Designing a nanobody against a bacterial cupin

The target was a bacterial cupin with this sequence: MFTKSNFRSYKSLLPGVKMRPLAFEEQSIMCEFELQKGSELPPHSHPYEQTGYLLSGRLNFRIDNEWVIAEPGDSWCIPSTIEHQVEVLEDAKVLEVFTPIRPDYLPDEKER

The starting binder was this nanobody (VHH): EVQLVESGGGLVQPGGSLRLSCAASGFTSTTPNIIGWVRRAPGKGEELVARILQSTGKTYYADSVKGRFTISADISKNTAYLQMNSLRVEDTAVYYCARSVYDGSTGLFEYIWGQGTLVTVSS

Residues are numbered sequentially along each chain, without an antibody numbering scheme. All structures and binding effects described here were predicted by computation, and none is an experimental observation.

The site on the cupin included a largely nonpolar stretch from S12 to P15, a segment from Q36 to P42 carrying the acidic E40, and a loop around H44. The nanobody met it with both framework and CDRs. Framework L48 lay against target P15, G38 and S39, while R51 and K58 in CDR2 formed salt bridges with target E40 and E87, respectively. CDR3 covered target L13, L14, P42 and H44 and reached the helical D104. Each candidate was built on, and compared with, the best design so far, called the baseline.

Candidate 1. The replacement Y111V in CDR3 was expected to give a stronger binder, and it became the baseline. Valine rested against target L13 and L14 just as tyrosine had, so the aromatic ring was dispensable for that contact. Elsewhere, binder L48 picked up target Q36, and binder F109 reached target L14. A compact aliphatic side chain may have let its neighbours settle closer to this nonpolar strand.

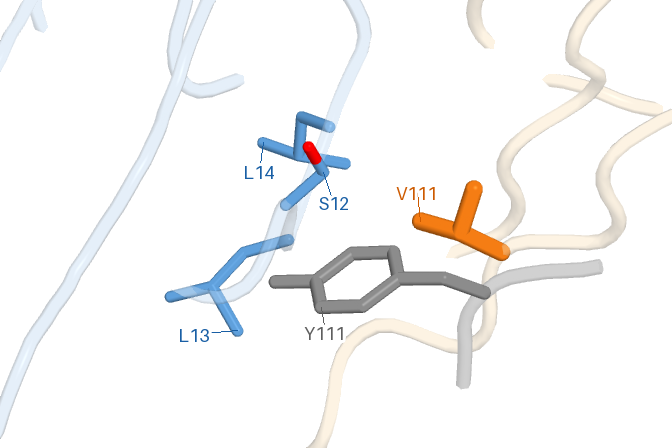
Y111V is shown with the old side chain in gray, the new one in orange, and target S12, L13 and L14 in blue. The close-ups each come from a single predicted structure, whose polar contacts are dashed; only those that persist from model to model count as bonds in the text.

Candidate 2. With R51H in CDR2 and V111M in CDR3, the nanobody was expected to be a weaker binder, and the baseline stood. R51 had hydrogen-bonded to the backbone of target G38, and V111 had touched target L13 and L14. The new complex could not be modelled reliably, so the fate of those contacts was unknown and neither replacement could be singled out.

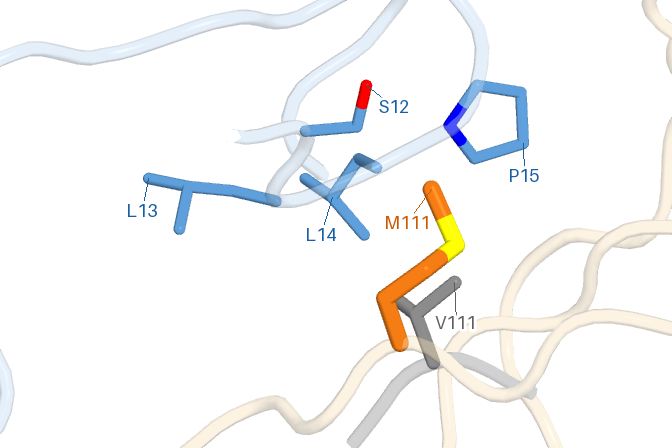
V111M is shown beside target S12, L13, L14 and P15.

Candidate 3. Pairing T31S in CDR1 with V111I in CDR3 was expected to make a stronger binder, and both were carried forward. Binder position 31 had no persistent contact before or after. Isoleucine kept valine's contacts with target L13 and L14 and extended them to S12 and P15, while binder S100 came against target L14. The extra carbon probably filled out the fit along the strand, although its effect was not separated from that of T31S.

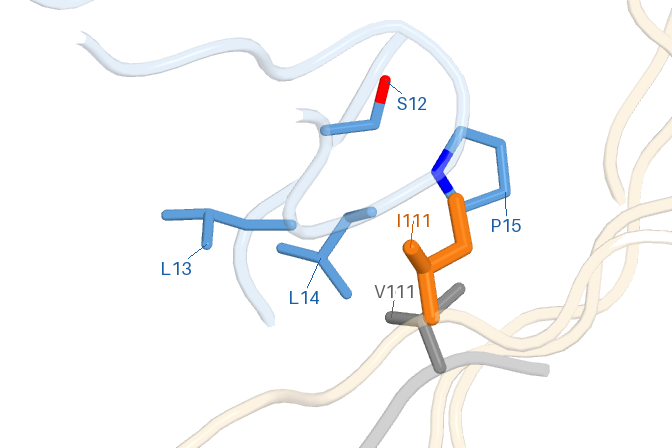
V111I is shown with target S12, L13, L14 and P15.

Candidate 4. R51N, alone in CDR2, was expected to yield a weaker binder and was dropped. In the baseline, arginine both hydrogen-bonded to the backbone of target G38 and formed a salt bridge with target E40. Asparagine only grazed that area. It is polar but short and uncharged, which suggests that the position needed arginine's reach, its positive charge, or both.

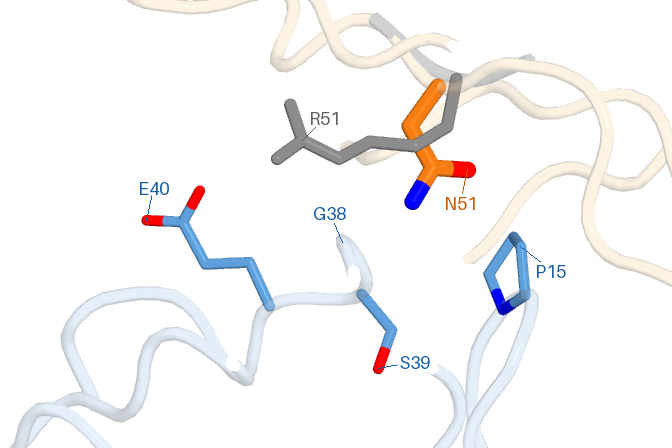
R51N is shown near target P15, G38, S39 and E40.

Candidate 5. Two CDR3 replacements, S100V and F109I, produced what was expected to be a much weaker binder, and neither was kept. V100 retained target L14 and added P15, whereas I109 held target P42 and H44 but gave up L14. New contacts appeared elsewhere, including binder V38 and A98 against target P15. However, binder I34 lost target P15, binder K58 lost its salt bridge to target E87, and binder Y102 lost its hydrogen bond to the target S45 backbone. The interface seemed to have shifted, with the added packing failing to repay the losses.

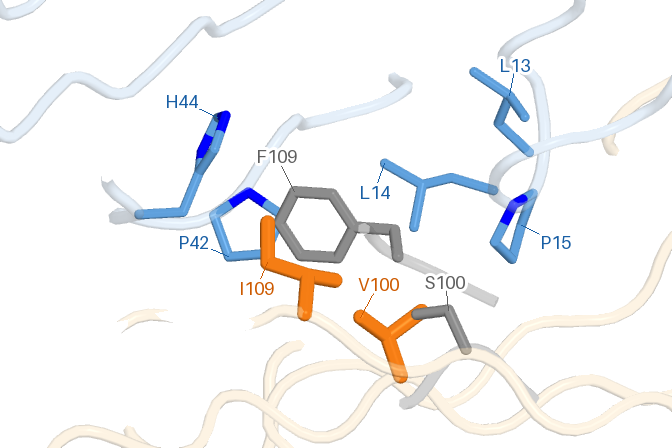
F109I and S100V are shown with target L13, L14, P15, P42 and H44.

Candidate 6. I34H in CDR1 came with L108D in CDR3, and the result was expected to be a weaker binder, leaving the baseline in place. Isoleucine had sat against target P15 and P42, and histidine left those prolines for E40. Aspartate exchanged leucine's packing against target D104 and Y105 for a salt bridge with target R102, but this put its negative charge close to that of D104. Binder S100 also lost target L14. Lost nonpolar contact and charge repulsion could each have contributed.

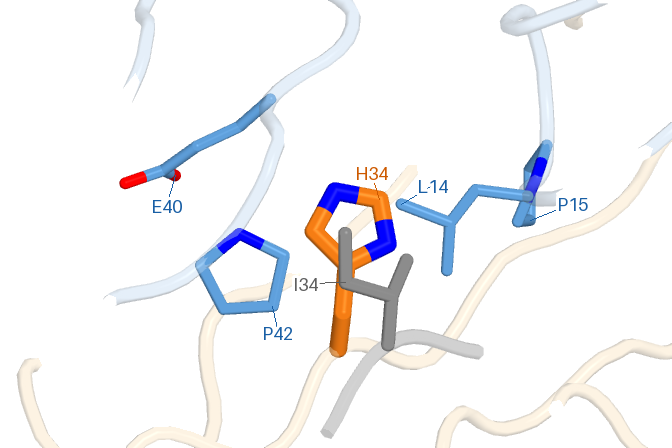
I34H is shown among target L14, P15, E40 and P42.

Candidate 7. Making R51L and L53H together in CDR2 was expected to give a far weaker binder, so the pair was discarded. L51 lay against target P15 and S39 but could supply neither arginine's hydrogen bond to G38 nor its salt bridge with E40. At binder position 53, leucine had leaned on target E40, and histidine made only glancing contact. The combined loosening around that glutamate was a plausible cause.

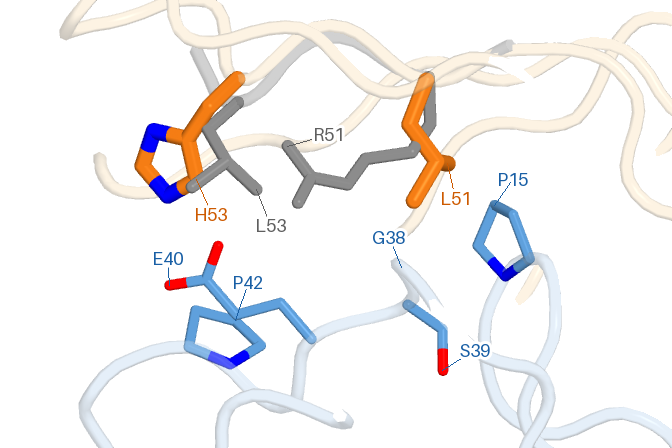
R51L and L53H are shown with target P15, G38, S39, E40 and P42.

Candidate 8. After E110F in CDR3, the design was expected to be a weaker binder, and the glutamate stayed. Both side chains merely brushed target L13, so the added ring found no real packing partner. The contacts did not explain the decline.

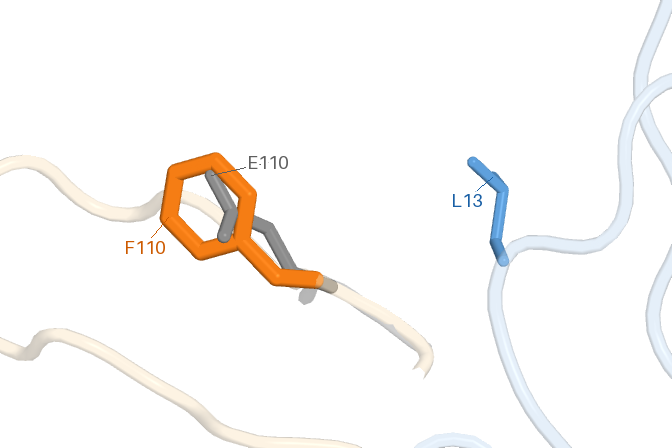
E110F is shown next to target L13.

Candidate 9. The single CDR3 replacement S100F was expected to make a much weaker binder and was not retained. Serine had fitted against target L14, but with phenylalanine no dependable binding arrangement emerged. My inference is that there was too little room for a large ring, though there was no trustworthy structure in which to confirm a clash.

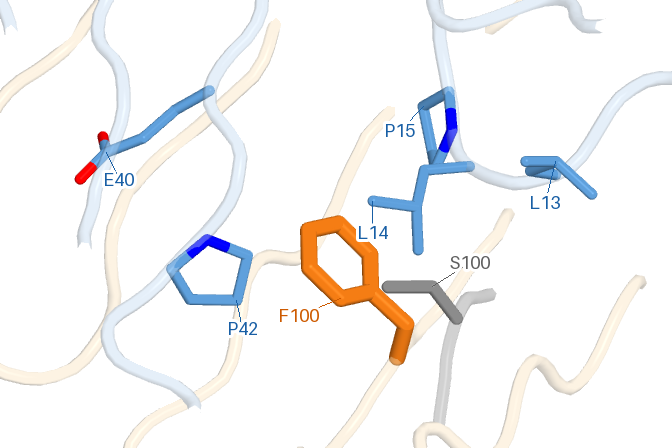
S100F is shown with target L13, L14, P15, E40 and P42.

Candidate 10. The nanobody carrying I34V in CDR1 and F109W in CDR3 was expected to be a stronger binder and became the baseline. Valine kept target P15 and P42 and added L14. Tryptophan kept target L14, P42 and H44 and added L13, its broad indole spanning the leucines and the nearby loop. Binder Y102 gained packing against target S45, while binder I111 let go of target P15. The smaller and larger side chains may have complemented each other over the same nonpolar patch, but neither was tested alone.

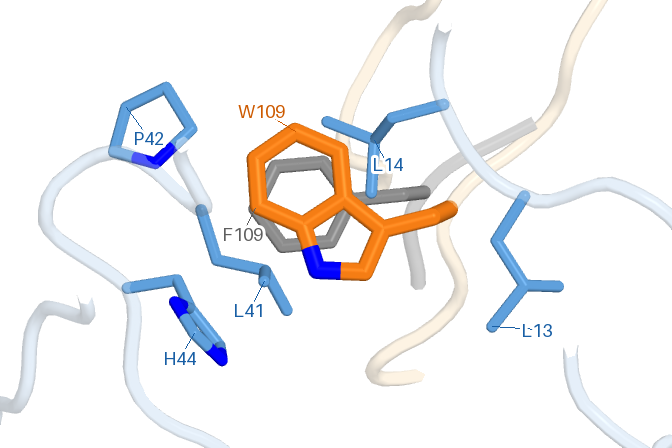
F109W is shown with target L13, L14, L41, P42 and H44.

Candidate 11. With L53I in CDR2, the design was expected to bind about as well as the baseline, which was retained. Isoleucine preserved leucine's contact with target E40 and also reached P42. Either isomer seemed acceptable here, and the added contact brought no clear predicted benefit.

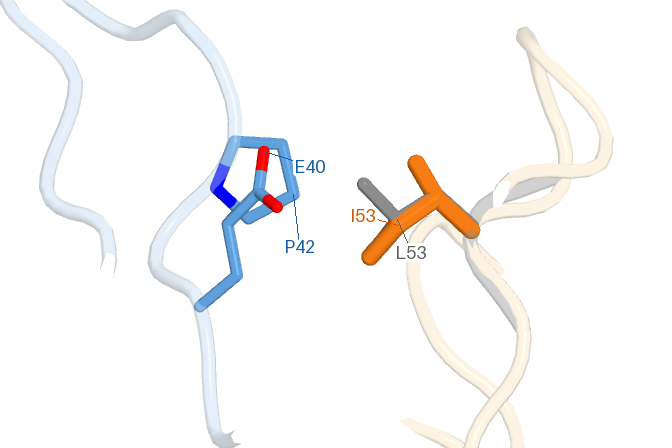
L53I is shown beside target E40 and P42.

Candidate 12. S100N, G107M and L108I, all in CDR3, were together expected to give a much weaker binder and were set aside. In this baseline S100 hydrogen-bonded to the backbone of target L13, and asparagine lost that bond while still touching L14. Methionine reached target H46 and P47 but lacked glycine's backbone hydrogen bond to target R102. I108 stayed against target D104. The binder also lost its K58 salt bridge to target E40, its Y102 packing against target S45 and its W109 contact with target L13. The missing polar bonds may have mattered, but the blame could not be divided.

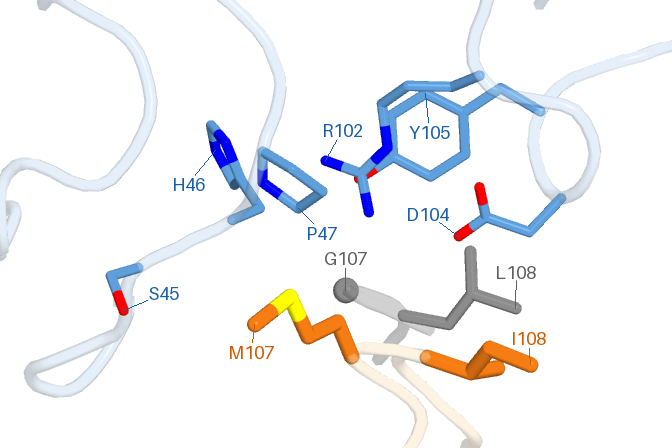
G107M and L108I are shown with target S45, H46, P47, R102, D104 and Y105.

Candidate 13. V34H in CDR1 plus Y102S in CDR3 was expected to leave a far weaker binder, and the baseline was unchanged. Valine had nestled among target L14, P15 and P42, while tyrosine had covered target H44 and S45 and hydrogen-bonded to the S45 backbone. The candidate could not be placed on the target with confidence. A polar ring in the nonpolar patch and the loss of tyrosine's reach were both possible reasons.

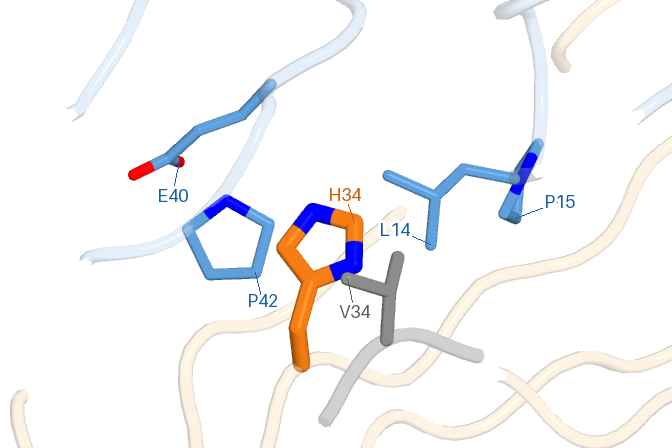
V34H is shown among target L14, P15, E40 and P42.

Candidate 14. Combining L53R in CDR2 with S100E and Y102T in CDR3 was expected to produce a much weaker binder, and none was adopted. The original residues had engaged target E40, the L13–L14 strand and the H44–S45 loop, respectively. Arginine might in principle have paired with target E40, but the modelled complex was too uncertain to tell. Placing a charged glutamate beside the target's leucines could have been costly, as could removing the tyrosine ring.

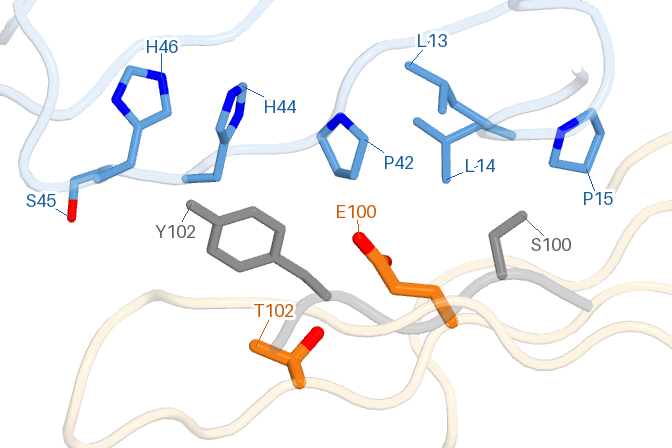
S100E and Y102T are shown with target L13, L14, P15, P42, H44, S45 and H46.

Candidate 15. N33Y in CDR1 was joined by S100R and Y102A in CDR3, and this design was expected to be a far weaker binder and went no further. Binder N33 had made no lasting contact, whereas S100 and Y102 had hydrogen-bonded to the target backbone at L13 and S45. No reliable complex emerged. The CDR3 changes were the likelier culprits, since arginine is much bulkier than serine and alanine lacks tyrosine's ring and hydroxyl.

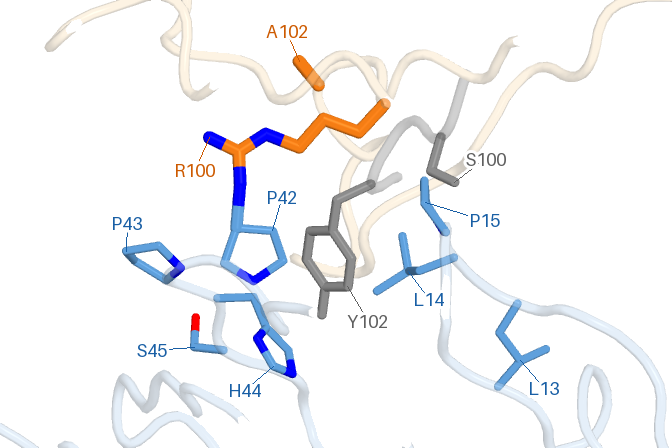
S100R and Y102A are shown with target L13 to P15 and P42 to S45.

Candidate 16. With I35L in CDR1 and S100N in CDR3, a much weaker binder was expected, so the baseline held. Binder position 35 went from skimming target P15 to having no stable contact. N100 again touched target L14 without serine's hydrogen bond to L13. Binder I111 regained target P15, and binder Y102 lost its packing against target S45. The parallel with candidate 12 pointed toward S100N, although I35L could have disturbed the nanobody's own packing.

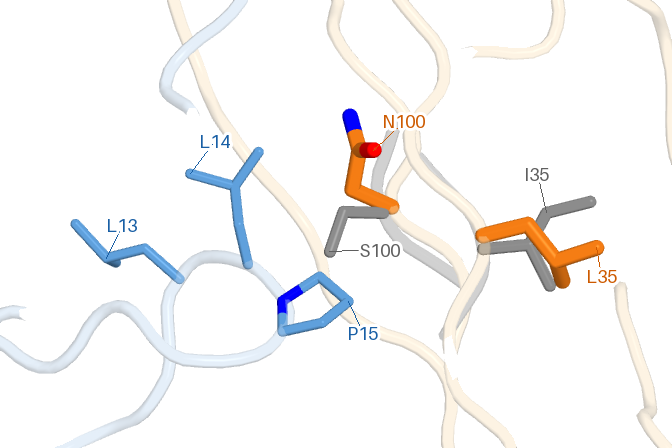
S100N and I35L are shown near target L13, L14 and P15.

Candidate 17. T106V in CDR3 was expected to make neither a stronger nor a weaker binder, and threonine was kept. Threonine had only fleeting contact with target Y48, and valine was similarly peripheral to target Y48 and D104. Exchanging a hydroxyl for a methyl apparently mattered little at this edge of the interface.

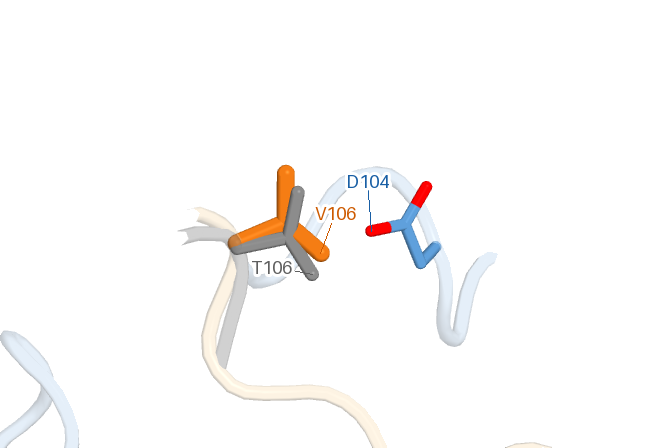
T106V is shown near target D104.

Candidate 18. On its own, V34L in CDR1 was expected to give a much weaker binder, and it was rejected. Leucine kept target L14 and P42 but lost P15, and binder L53 came away from target E40. Size alone seemed an unlikely explanation, because isoleucine had reached both prolines in an earlier baseline. Valine and isoleucine both branch at the beta carbon, and that shape probably suited the space better.

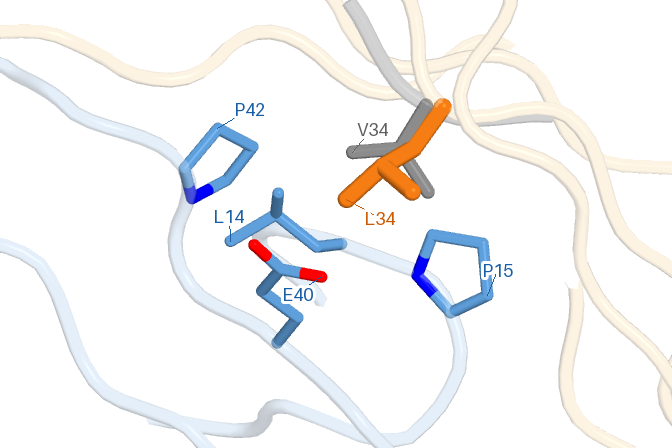
V34L is shown with target L14, P15, E40 and P42.

Candidate 19. N33D in CDR1, L53I in CDR2 and G107Y in CDR3 were together expected to make a stronger binder, and all three entered the baseline. Binder position 33 still had no regular partner, and I53 again added target P42 to E40. Tyrosine lay against target H46 and P47 and, unlike the earlier methionine, preserved the backbone hydrogen bond to target R102. Binder E46 gained a backbone hydrogen bond with target Q36, while binder Y102 lost its packing against target S45. Since L53I alone had been neutral, G107Y was the likeliest contributor, though a role for N33D could not be excluded.

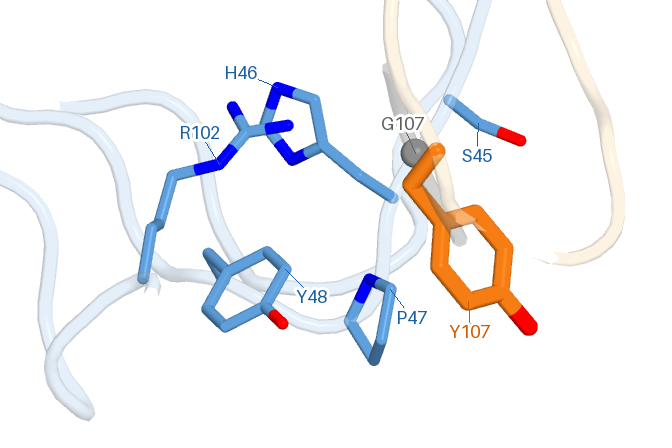
G107Y is shown with target S45, H46, P47, Y48 and R102.

Candidate 19 was the best design overall, carrying T31S, N33D, I34V, L53I, G107Y, F109W and Y111I relative to the start. It was expected to be a much stronger binder than the starting nanobody, and its interface was modelled with confidence.

Its sequence was: EVQLVESGGGLVQPGGSLRLSCAASGFTSTSPDVIGWVRRAPGKGEELVARIIQSTGKTYYADSVKGRFTISADISKNTAYLQMNSLRVEDTAVYYCARSVYDGSTYLWEIIWGQGTLVTVSS

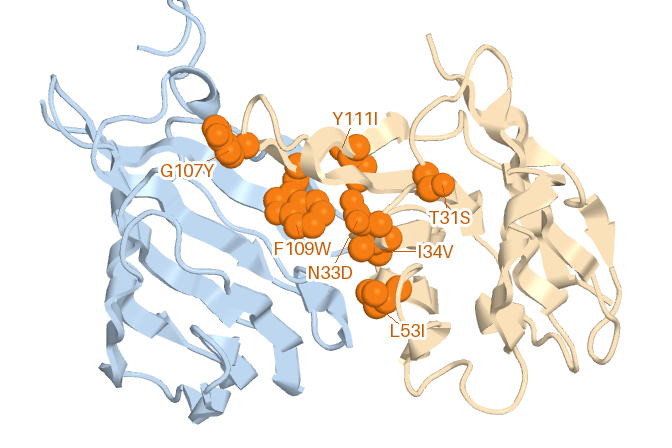
The whole final complex is shown with the target in pale blue, the binder in pale orange, and the side chains that differ from the start as orange spheres.

For this cupin, the predictions favored well-fitted nonpolar side chains over target L13, L14, P15 and P42. On the binder, that meant a small beta-branched residue at 34, a broad aromatic at 109 and isoleucine at 111, supported by framework L48 and W113, which were never varied. They also favored tyrosines at binder positions 102 and 107 along the target's H44–P47 loop, and leucine at 108 against target D104 and Y105, although that evidence came from combined replacements. The preferred polar anchors were binder R51, reaching target G38 and E40, and the small S100, bonded to the target L13 backbone. Every candidate that replaced R51, S100 or Y102 was expected to be a weaker binder.

The predictions argued most directly against shortening and neutralizing binder R51, or placing a bulky ring at 100, leucine at 34 or phenylalanine at 110. Less directly, they disfavored histidine at 34, charge at 100 and an acid beside target D104. Conservative replacements at binder positions 53 and 106 were tolerated. Overall, they favored added packing that left the existing hydrogen bonds and salt bridges intact.